The target was a lysozyme from Enterobacterales, a member of the enzyme group that cleaves bacterial cell walls.

Target sequence (possibly a single domain): MDLKTQLKSYEGTKSYQATKGYYKNDKFWTYVDSLGYPTIGYGHLVLKGESFSNGLTEAEADRLLDKDIGIARLGVASLKLNLPLDSRWNDFLVMMVFQLGLAGTKGFKRFLSALSNGNYATAILEVKDSKWYRQTPNRVESMITYVVRG

Starting design, a 70-residue helical minibinder: DDELEERLYELLEALMRSYRFAKRLYRRIIKMGGDEEAMQIVADLLLSLVDALYAAHDKIMEIKRRKAQQ

The predicted pose of the binder on its target:
């Protein structure tokens, strides 16, 4: 399973959005999310000046997700953790930034230090010893499984 | 140029902090009643920050490539 599939599961798959009426007539439509924010596609916050009055095809929603992932990757790059280029921890950090933001992620100092030193078992323990884990345990467990098992 | 690369990484981090702040503010403006002009100002800032983020990153990559050719 890849990063985009993981993020789609967290932000609402096409089939899930169809059951809610957000995906209809082969397009994604703007909806108000559970927190009251205008949303389209896979978790994209609709900004003033963006026009989605014609909806998004699946390909357009996928490309919008790629753009949002790119922004999160720039945030991860700014952490300068010196992780191996092919480490799945890079994707874990993208998913973490998606949920918590860069500032929230930077607050996990012992976690980030463990990652930087290659102490991956310690990194997992630090994540599990957090309010974040207690508040969204299923999401965080799936993120850990993604890193550990692939 | 190692110093320029390091300063650009600092800039990238600062731009990301600003981007996240601006997104939180945008969400807060919605909760405060959705003032149209304020939302437009913050939306424009968010788009400019995205452009700046990619520009800073592209320059960092250019420097890294140039150093690798030495």
């Amino acid at each position: 399973m890849d990063l985009k599939t993981q993020l789609k599961s967290y932000e609402g798959t096409k089939s899930y959005q169809a059951t809610k009426g957000y995906y209809k007539n082969d397009k994604f439509w703007t909806y108000v999310d559970s927190l009251g924010y205008p949303t389209i596609g896979y978790g994209h916050l609709v900004l003033k000046g963006e026009s989605f009055s014609n909806g998004l095809t699946e390909a357009e929603a996928d490309r919008l997700l790629d753009k949002d992932i790119g922004i999160a990757r720039l945030g991860v790059a700014s952490l300068k953790l010196n992780l191996p280029l092919d480490s799945r921890w890079n994707d874990f950090l993208v998913m973490m930034v998606f949920q918590l933001g860069l500032a929230g992620t930077k607050g996990f100092k012992r976690f980030l230090s463990a990652l930087s030193n290659g102490n991956y078992a310690t990194a997992i323990l630090e994540v599990k010893d957090s309010k974040w884990y207690r508040q969204t345990p299923n999401r965080v467990e799936s993120m850990i499984t993604y890193v550990v098992r692939g | 140029d190692d110093e320029l690369e390091e300063r650009l990484y600092e800039l990238l981090e600062a731009l990301m902090r600003s981007y996240r702040f601006a997104k939180r503010l945008y969400r807060r403006i919605i909760k405060m009643g959705g003032d149209e002009e304020a939302m437009q100002i913050v939306a424009d800032l968010l788009l400019s920050l995205v452009d700046a983020l990619y520009a800073a990153h592209d320059k960092i990559m250019e420097i890294k490539r140039r150093k690798a050719q030495q």

The target site combined a largely nonpolar helical surface (Ile71, Leu74, Gly75, Leu102, Ala103) with a strand and loop region (Tyr37, Pro38, Leu45 to Glu50). Target Lys48, Lys80 and Lys106 supplied positive charge.

All structures and binding outcomes here were computed; none was measured. Each variant was built on and compared with the baseline, the best design up to that step.

## Step 1: R17Y/E36W

Binder Arg17 had no consistent target contact, while Glu36 formed a salt bridge with target Lys48. With R17Y/E36W, predicted binding fell sharply. The variant could not be placed reliably on the target. Losing the charge pair may have contributed, but neither mutation was tested alone.

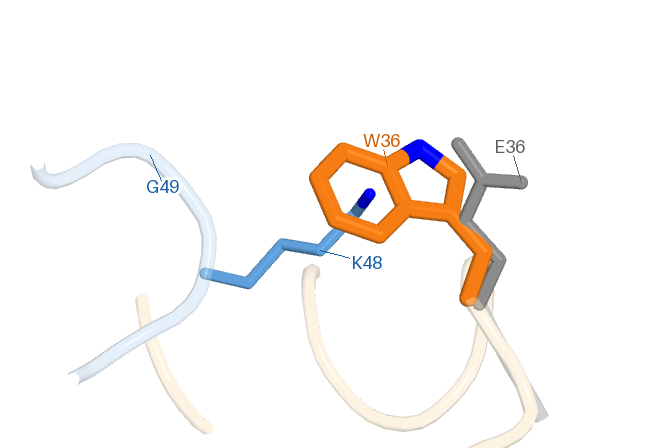
E36W overlaid on the baseline pose near target Lys48 and Gly49, with the old side chain gray, the new one orange and target residues blue. Throughout, dashed lines are the polar contacts of just the one model drawn; the text goes by what most predictions agree on, which may be fewer bonds.

## Step 2: L12N/Y26L

Binder Leu12 touched target Ser78, and binder Tyr26 lay against target Leu45 and Leu47 while hydrogen-bonding to the Lys48 backbone. L12N/Y26L was predicted to be strongly affinity-lowering. No dependable complex emerged. Leucine cannot make tyrosine's hydrogen bond and asparagine offers less nonpolar surface, so either loss could have mattered.

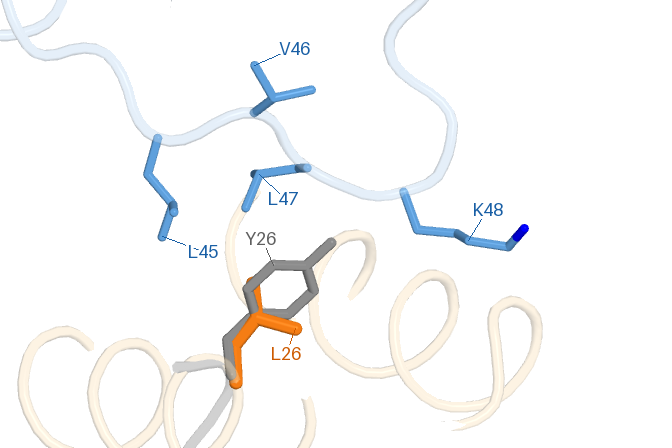
Y26L overlaid on the baseline pose beside target Leu45 to Lys48.

## Step 3: L12R/Q40M

Binder Leu12 and Gln40 rested against target Ser78 and Lys48, respectively. With L12R/Q40M, modelled binding came out far weaker than for the baseline. The binding geometry was uncertain, although arginine may have been a poor match for a surface flanked by lysines.

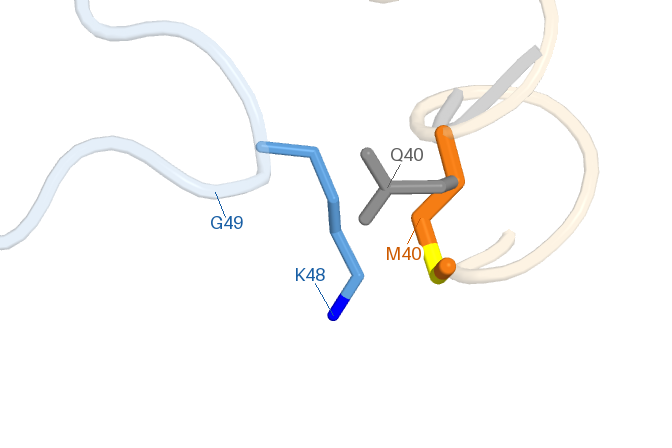
Q40M overlaid on the baseline pose near target Lys48 and Gly49.

## Step 4: V50M/L53M

Binder Val50 contacted target Ile71, and binder Leu53 grazed target Leu74. Computed binding dropped steeply with V50M/L53M. The new contacts could not be established; two long, flexible methionines may have fitted poorly where compact, branched side chains had been.

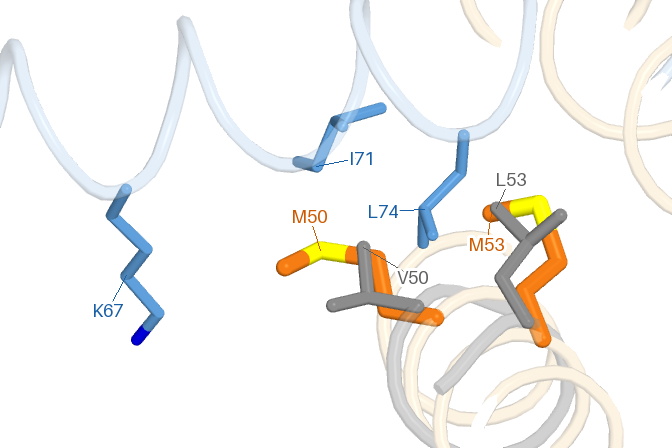
V50M/L53M overlaid on the baseline pose near target Lys67, Ile71 and Leu74.

## Step 5: Y9L/A43K

Binder Tyr9 lay along target Lys80, and binder Ala43 against target Lys48. Predictions classed Y9L/A43K as strongly affinity-lowering. No reliable arrangement was obtained. Crowding and repulsion between the new lysine and target Lys48 were plausible causes, as was loss of the aromatic ring.

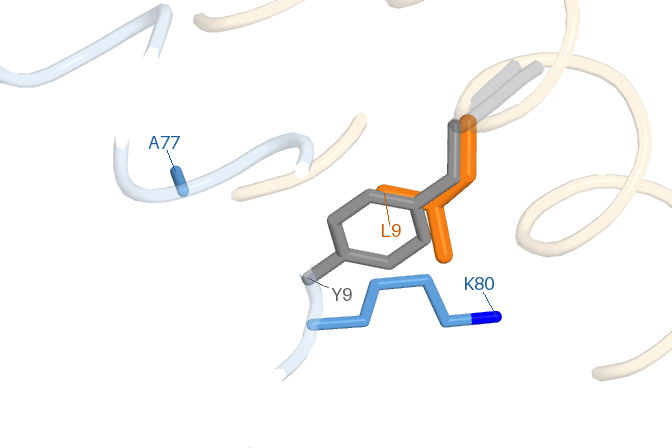
Y9L overlaid on the baseline pose near target Ala77 and Lys80.

## Step 6: I30V/M39V

Binder Ile30 touched target Tyr37 and Pro38, while binder Met39 only brushed target Lys48. With I30V/M39V, predicted binding was weaker than for the baseline. Val30 kept Pro38 but lost Tyr37, and Val39 met Lys48. Contacts gained elsewhere, by binder Leu12 and Tyr26, may not have offset the thinner packing against the target strand.

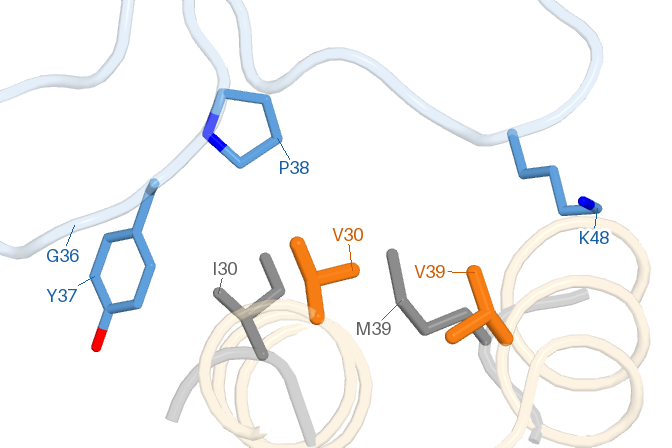
I30V/M39V with target Tyr37, Pro38 and Lys48.

## Step 7: Q40N/H57A

Binder Gln40 contacted target Lys48, and binder His57 target Leu74. Modelled binding went down with Q40N/H57A. Both smaller residues kept their partners, and binder Tyr54 gained a contact with target Ile71, so the contacts did not explain the decline.

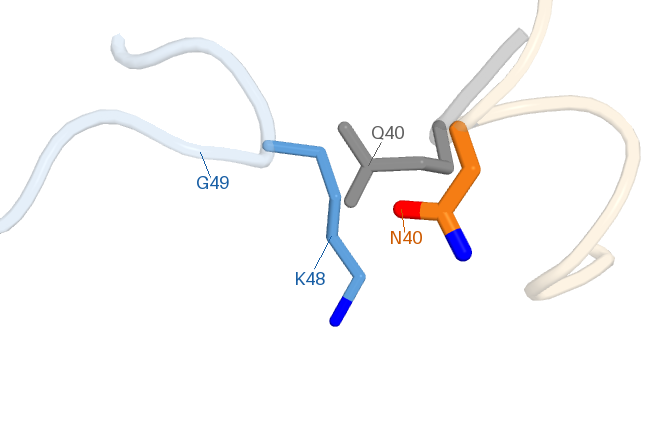
Q40N with target Lys48 and Gly49.

## Step 8: R27S

Binder Arg27 stretched across target Tyr37 and Leu45. R27S was computed to be affinity-lowering. Ser27 reached only Tyr37, and binder Ile30 lost its own contact with that ring. Serine was probably too short to replace the packing supplied by arginine's long side chain.

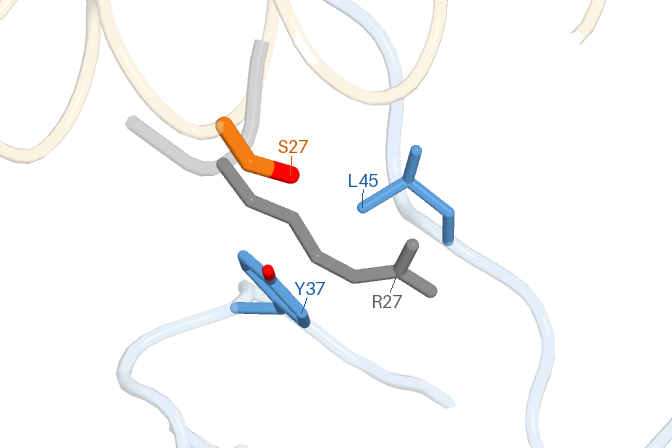
R27S with target Tyr37 and Leu45.

## Step 9: M16Q

Binder Met16 nestled against target Gly75 and Leu102. With M16Q, predicted binding came out far weaker than for the baseline. The variant had no well-defined placement. Because glutamine is similar in length but polar, the result suggested that this patch required a nonpolar partner.

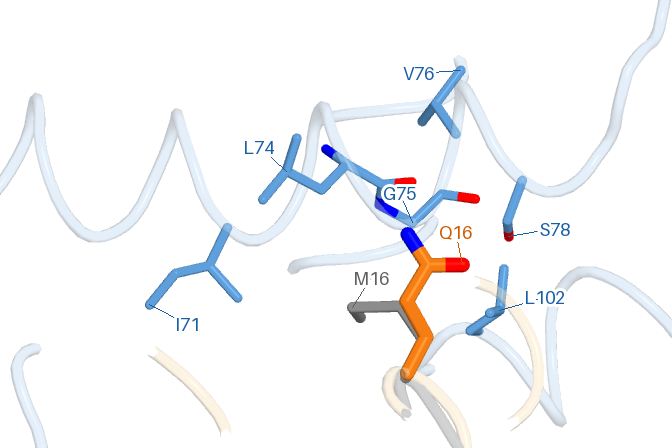
M16Q overlaid on the baseline pose near target Ile71, Gly75 and Leu102.

## Step 10: M16V/R27K

Binder Met16 covered target Gly75 and Leu102, and binder Arg27 target Tyr37 and Leu45. Computed binding fell greatly with M16V/R27K. The complex was not modelled with confidence. Valine has less reach than methionine and favors helices less, a possible cause that this pair did not isolate.

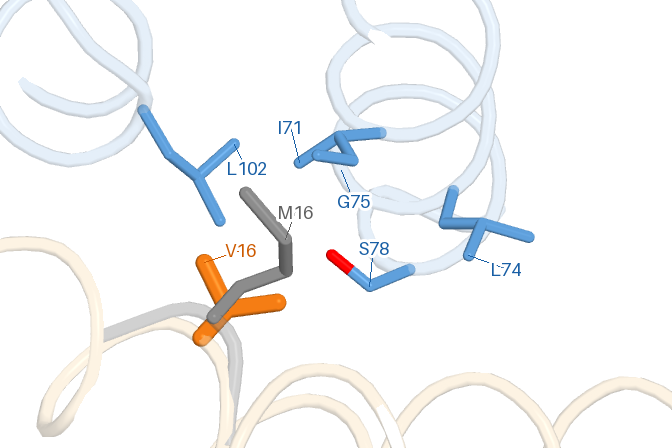
M16V overlaid on the baseline pose near target Gly75 and Leu102.

## Step 11: L53R

Binder Leu53 made only marginal contact with target Leu74. L53R was predicted to lower affinity greatly. No trustworthy pose resulted. So small a contact hardly explained the loss; arginine may have disturbed the binder's own helix packing or brought charge against a nonpolar surface.

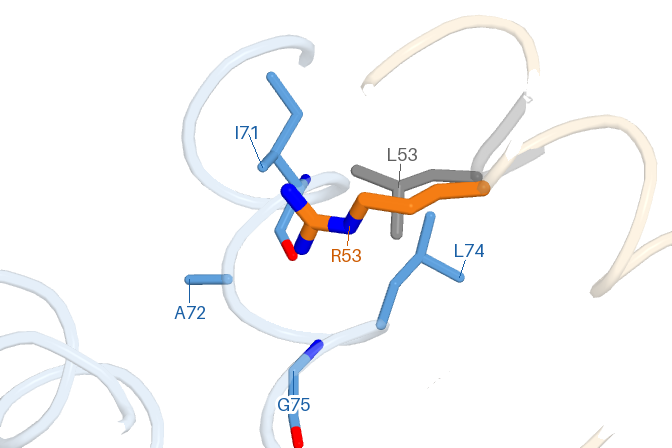
L53R overlaid on the baseline pose near target Ile71, Leu74 and Gly75.

## Step 12: L12E/K31R

Binder Leu12 touched target Ser78, while binder Lys31 leaned on target Tyr37 and hydrogen-bonded to the Leu35 backbone. With L12E/K31R, modelled binding was much weaker than for the baseline. Its geometry remained unresolved. Every polar replacement of Leu12 had fared badly, suggesting a nonpolar preference, though each came with a second mutation.

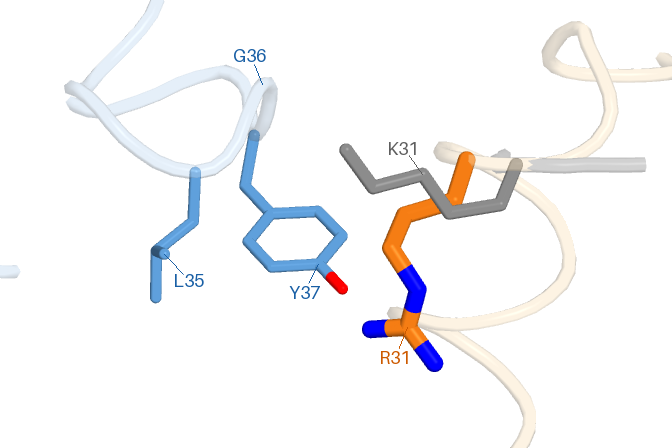
K31R overlaid on the baseline pose near target Leu35, Gly36 and Tyr37.

## Step 13: E13W/Y26R

Binder Glu13 formed a salt bridge with target Lys106, and binder Tyr26 engaged target Leu45, Leu47 and the Lys48 backbone. Predicted binding dropped sharply with E13W/Y26R. No contacts could be assigned with confidence. Tryptophan's bulk, or removal of the ring beside the target leucines, could have been responsible.

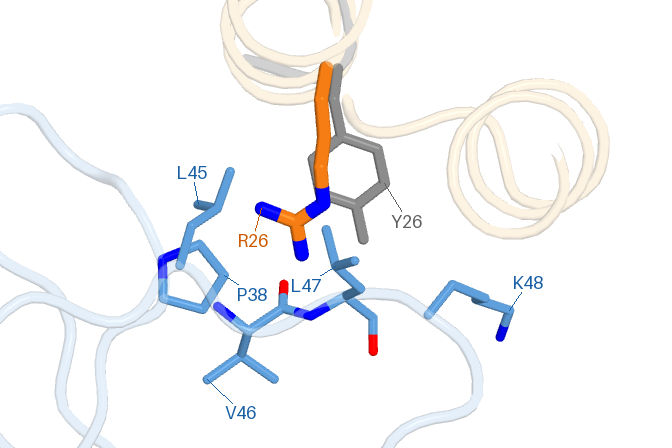
Y26R overlaid on the baseline pose near target Pro38 and Leu45 to Lys48.

## Step 14: L12F/E13I

Binder Leu12 met target Ser78, and binder Glu13 paired with target Lys106. L12F/E13I was modelled as strongly affinity-lowering. The binder's placement was uncertain. An aromatic ring next to a branched side chain may have crowded the target helix.

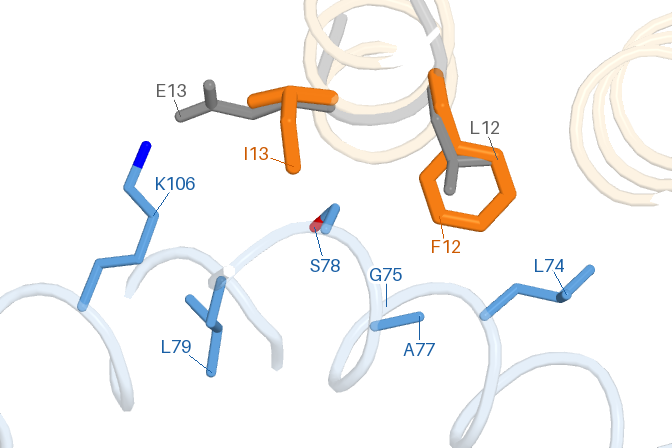
L12F/E13I overlaid on the baseline pose near target Leu74, Ser78 and Lys106.

## Step 15: E6P/M16V

Binder Glu6 formed a salt bridge with target Lys80, and binder Met16 contacted target Gly75 and Leu102. With E6P/M16V, computed binding came out far below the baseline. No credible complex was obtained. Proline removes the charge and can disrupt a helix, while valine may again have left the nonpolar patch underfilled.

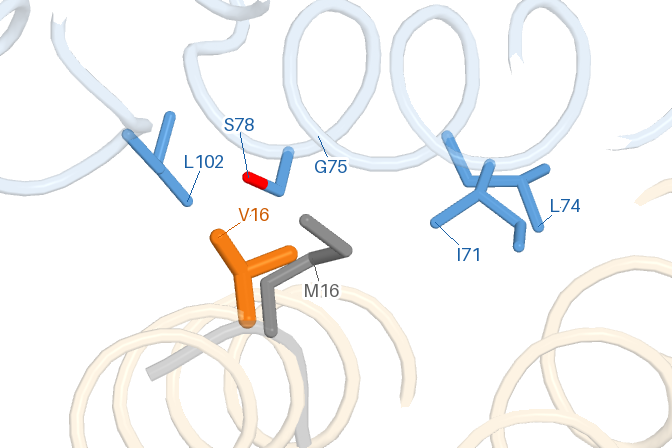
M16V overlaid on the baseline pose near target Ile71, Gly75 and Leu102.

## Step 16: E13S

Binder Glu13, the salt-bridge partner of target Lys106, was mutated alone. With E13S, predicted binding rose greatly, and this variant replaced the starting design as the baseline. Ser13 only skimmed target Ser78, but binder Leu12 gained contact with target Ala77, binder Met39 settled against target Lys48, and binder Tyr26 hydrogen-bonded to the target Val46 backbone. A small residue may have let the helix seat better, consistent with the poor results for variants carrying tryptophan or isoleucine here.

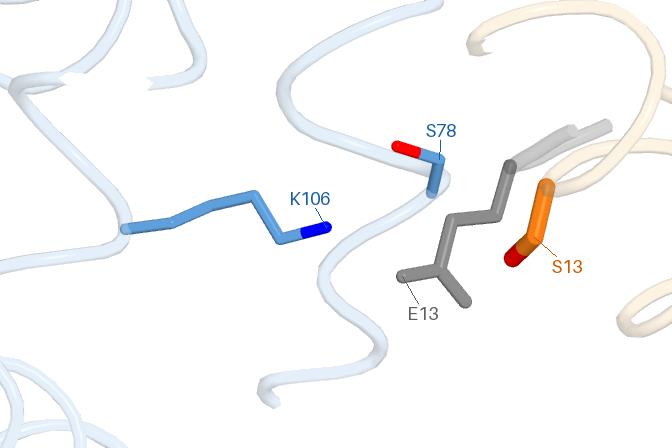
E13S with target Ser78 and Lys106.

## Step 17: R27Y

In the E13S baseline, binder Arg27 still spanned target Tyr37 and Leu45. R27Y was predicted to be strongly affinity-lowering. Tyr27 retained both partners, but binder Tyr26 lost its hydrogen bond to target Val46, and binder Ile30 parted from target Pro38. The rigid ring may have displaced these neighbors.

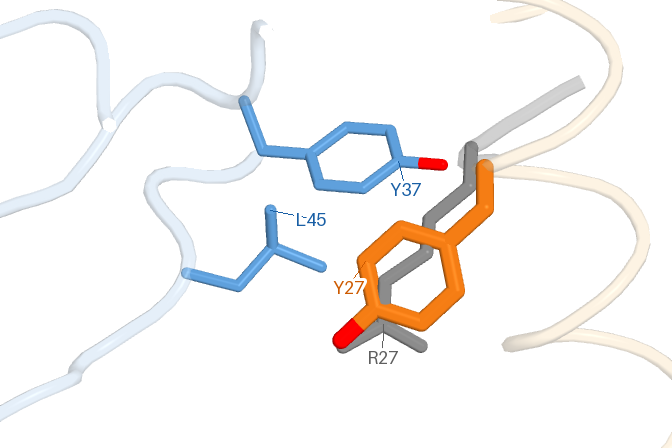
R27Y with target Tyr37 and Leu45.

## Step 18: R20D/R27K

Binder Arg20 lay against target Leu102 and Ala103, close to the like charge of Lys106, while binder Arg27 touched target Tyr37 and Leu45. With R20D/R27K, modelled binding came out stronger than for the baseline, and both mutations were carried forward. Asp20 touched Leu102 and hydrogen-bonded to the backbones of Leu102 and Ala103; Lys27 kept arginine's partners. Elsewhere, binder Leu12 shifted from target Ala77 and Ser78 to Leu74, binder Met16 and Leu47 gained target Ile71 and Leu47, respectively, and binder Tyr9 left target Lys80.

Aspartate suits the exposed backbone amides at the start of a helix and would also relieve the repulsion. This was a plausible explanation, although R20D was not tested alone.

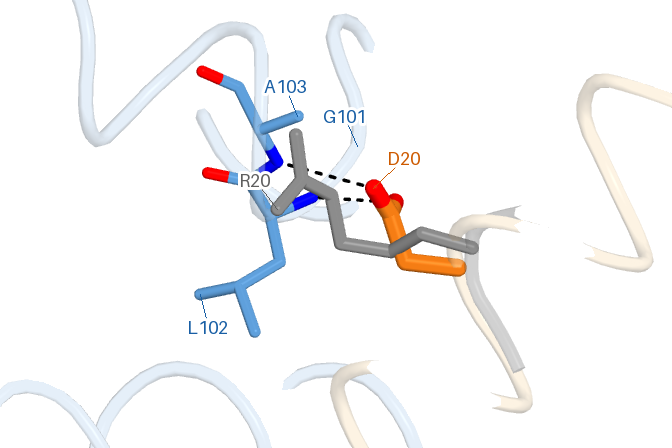
R20D with target Gly101, Leu102 and Ala103.

## Step 19: R17L/L47R

Binder Arg17 scarcely reached target Leu102 and Lys106, while binder Leu47 contacted target Leu47 and Glu50. Predicted binding went up with R17L/L47R, and both mutations were kept. Leu17 lay against target Leu102 and Ala103, and Arg47 hydrogen-bonded to the target Lys48 backbone. Binder Glu6 and Tyr9 re-engaged target Lys80, and binder Leu12 returned to target Ala77. Target Leu74 lost contact with binder Leu12 and Met16, as did target Lys48 with binder Gln40. Added nonpolar coverage, the new hydrogen bond or both may have produced the gain.

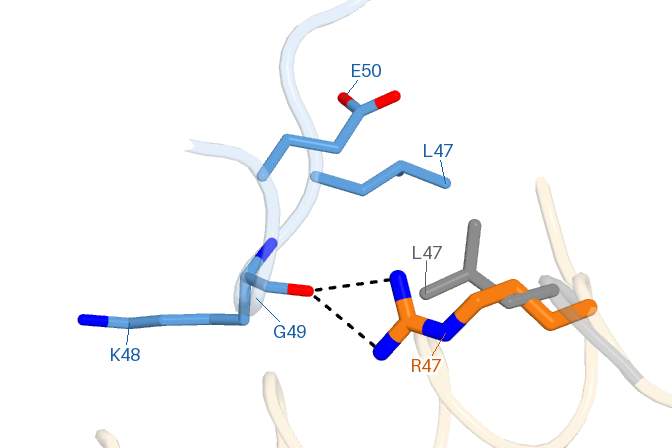
Binder mutation L47R with target Leu47 to Glu50.

## Final design and target preferences

The best design was E13S/R17L/R20D/R27K/L47R, predicted to bind far better than the start through a confidently modelled interface.

Final sequence: DDELEERLYELLSALMLSYDFAKRLYKRIIKMGGDEEAMQIVADLLRSLVDALYAAHDKIMEIKRRKAQQ

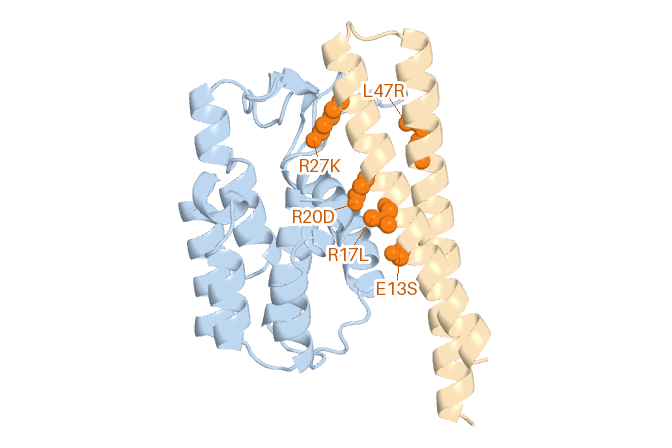
The final complex, with the target pale blue, the binder pale orange and side chains that differ from the start as orange spheres.

On the target's helical surface, the predictions favored nonpolar coverage, most clearly binder Met16 over target Ile71, Gly75 and Leu102. Binder Leu12, Leu17, Tyr19, Val50, Tyr54 and His57 extended that patch. A small serine at binder position 13 was preferred to a salt-bridging glutamate, and in the final model it hydrogen-bonded to target Lys106. Paired mutations also supported aspartate at binder position 20, accepting backbone hydrogen bonds.

At the strand and loop, the favored designs placed a long, flexible lysine or arginine at binder position 27 and isoleucine at 30, with binder Tyr26, Lys31 and Arg47 hydrogen-bonding to the target backbone. Binder Glu6 and Glu36 paired with target Lys80 and Lys48.

The predictions disfavored glutamine at binder position 16, serine or tyrosine at 27, and arginine at 53. Less certainly, because the mutations came in pairs, they also argued against polar residues at 12, bulk at 13, valine at 16 and replacement of Tyr26.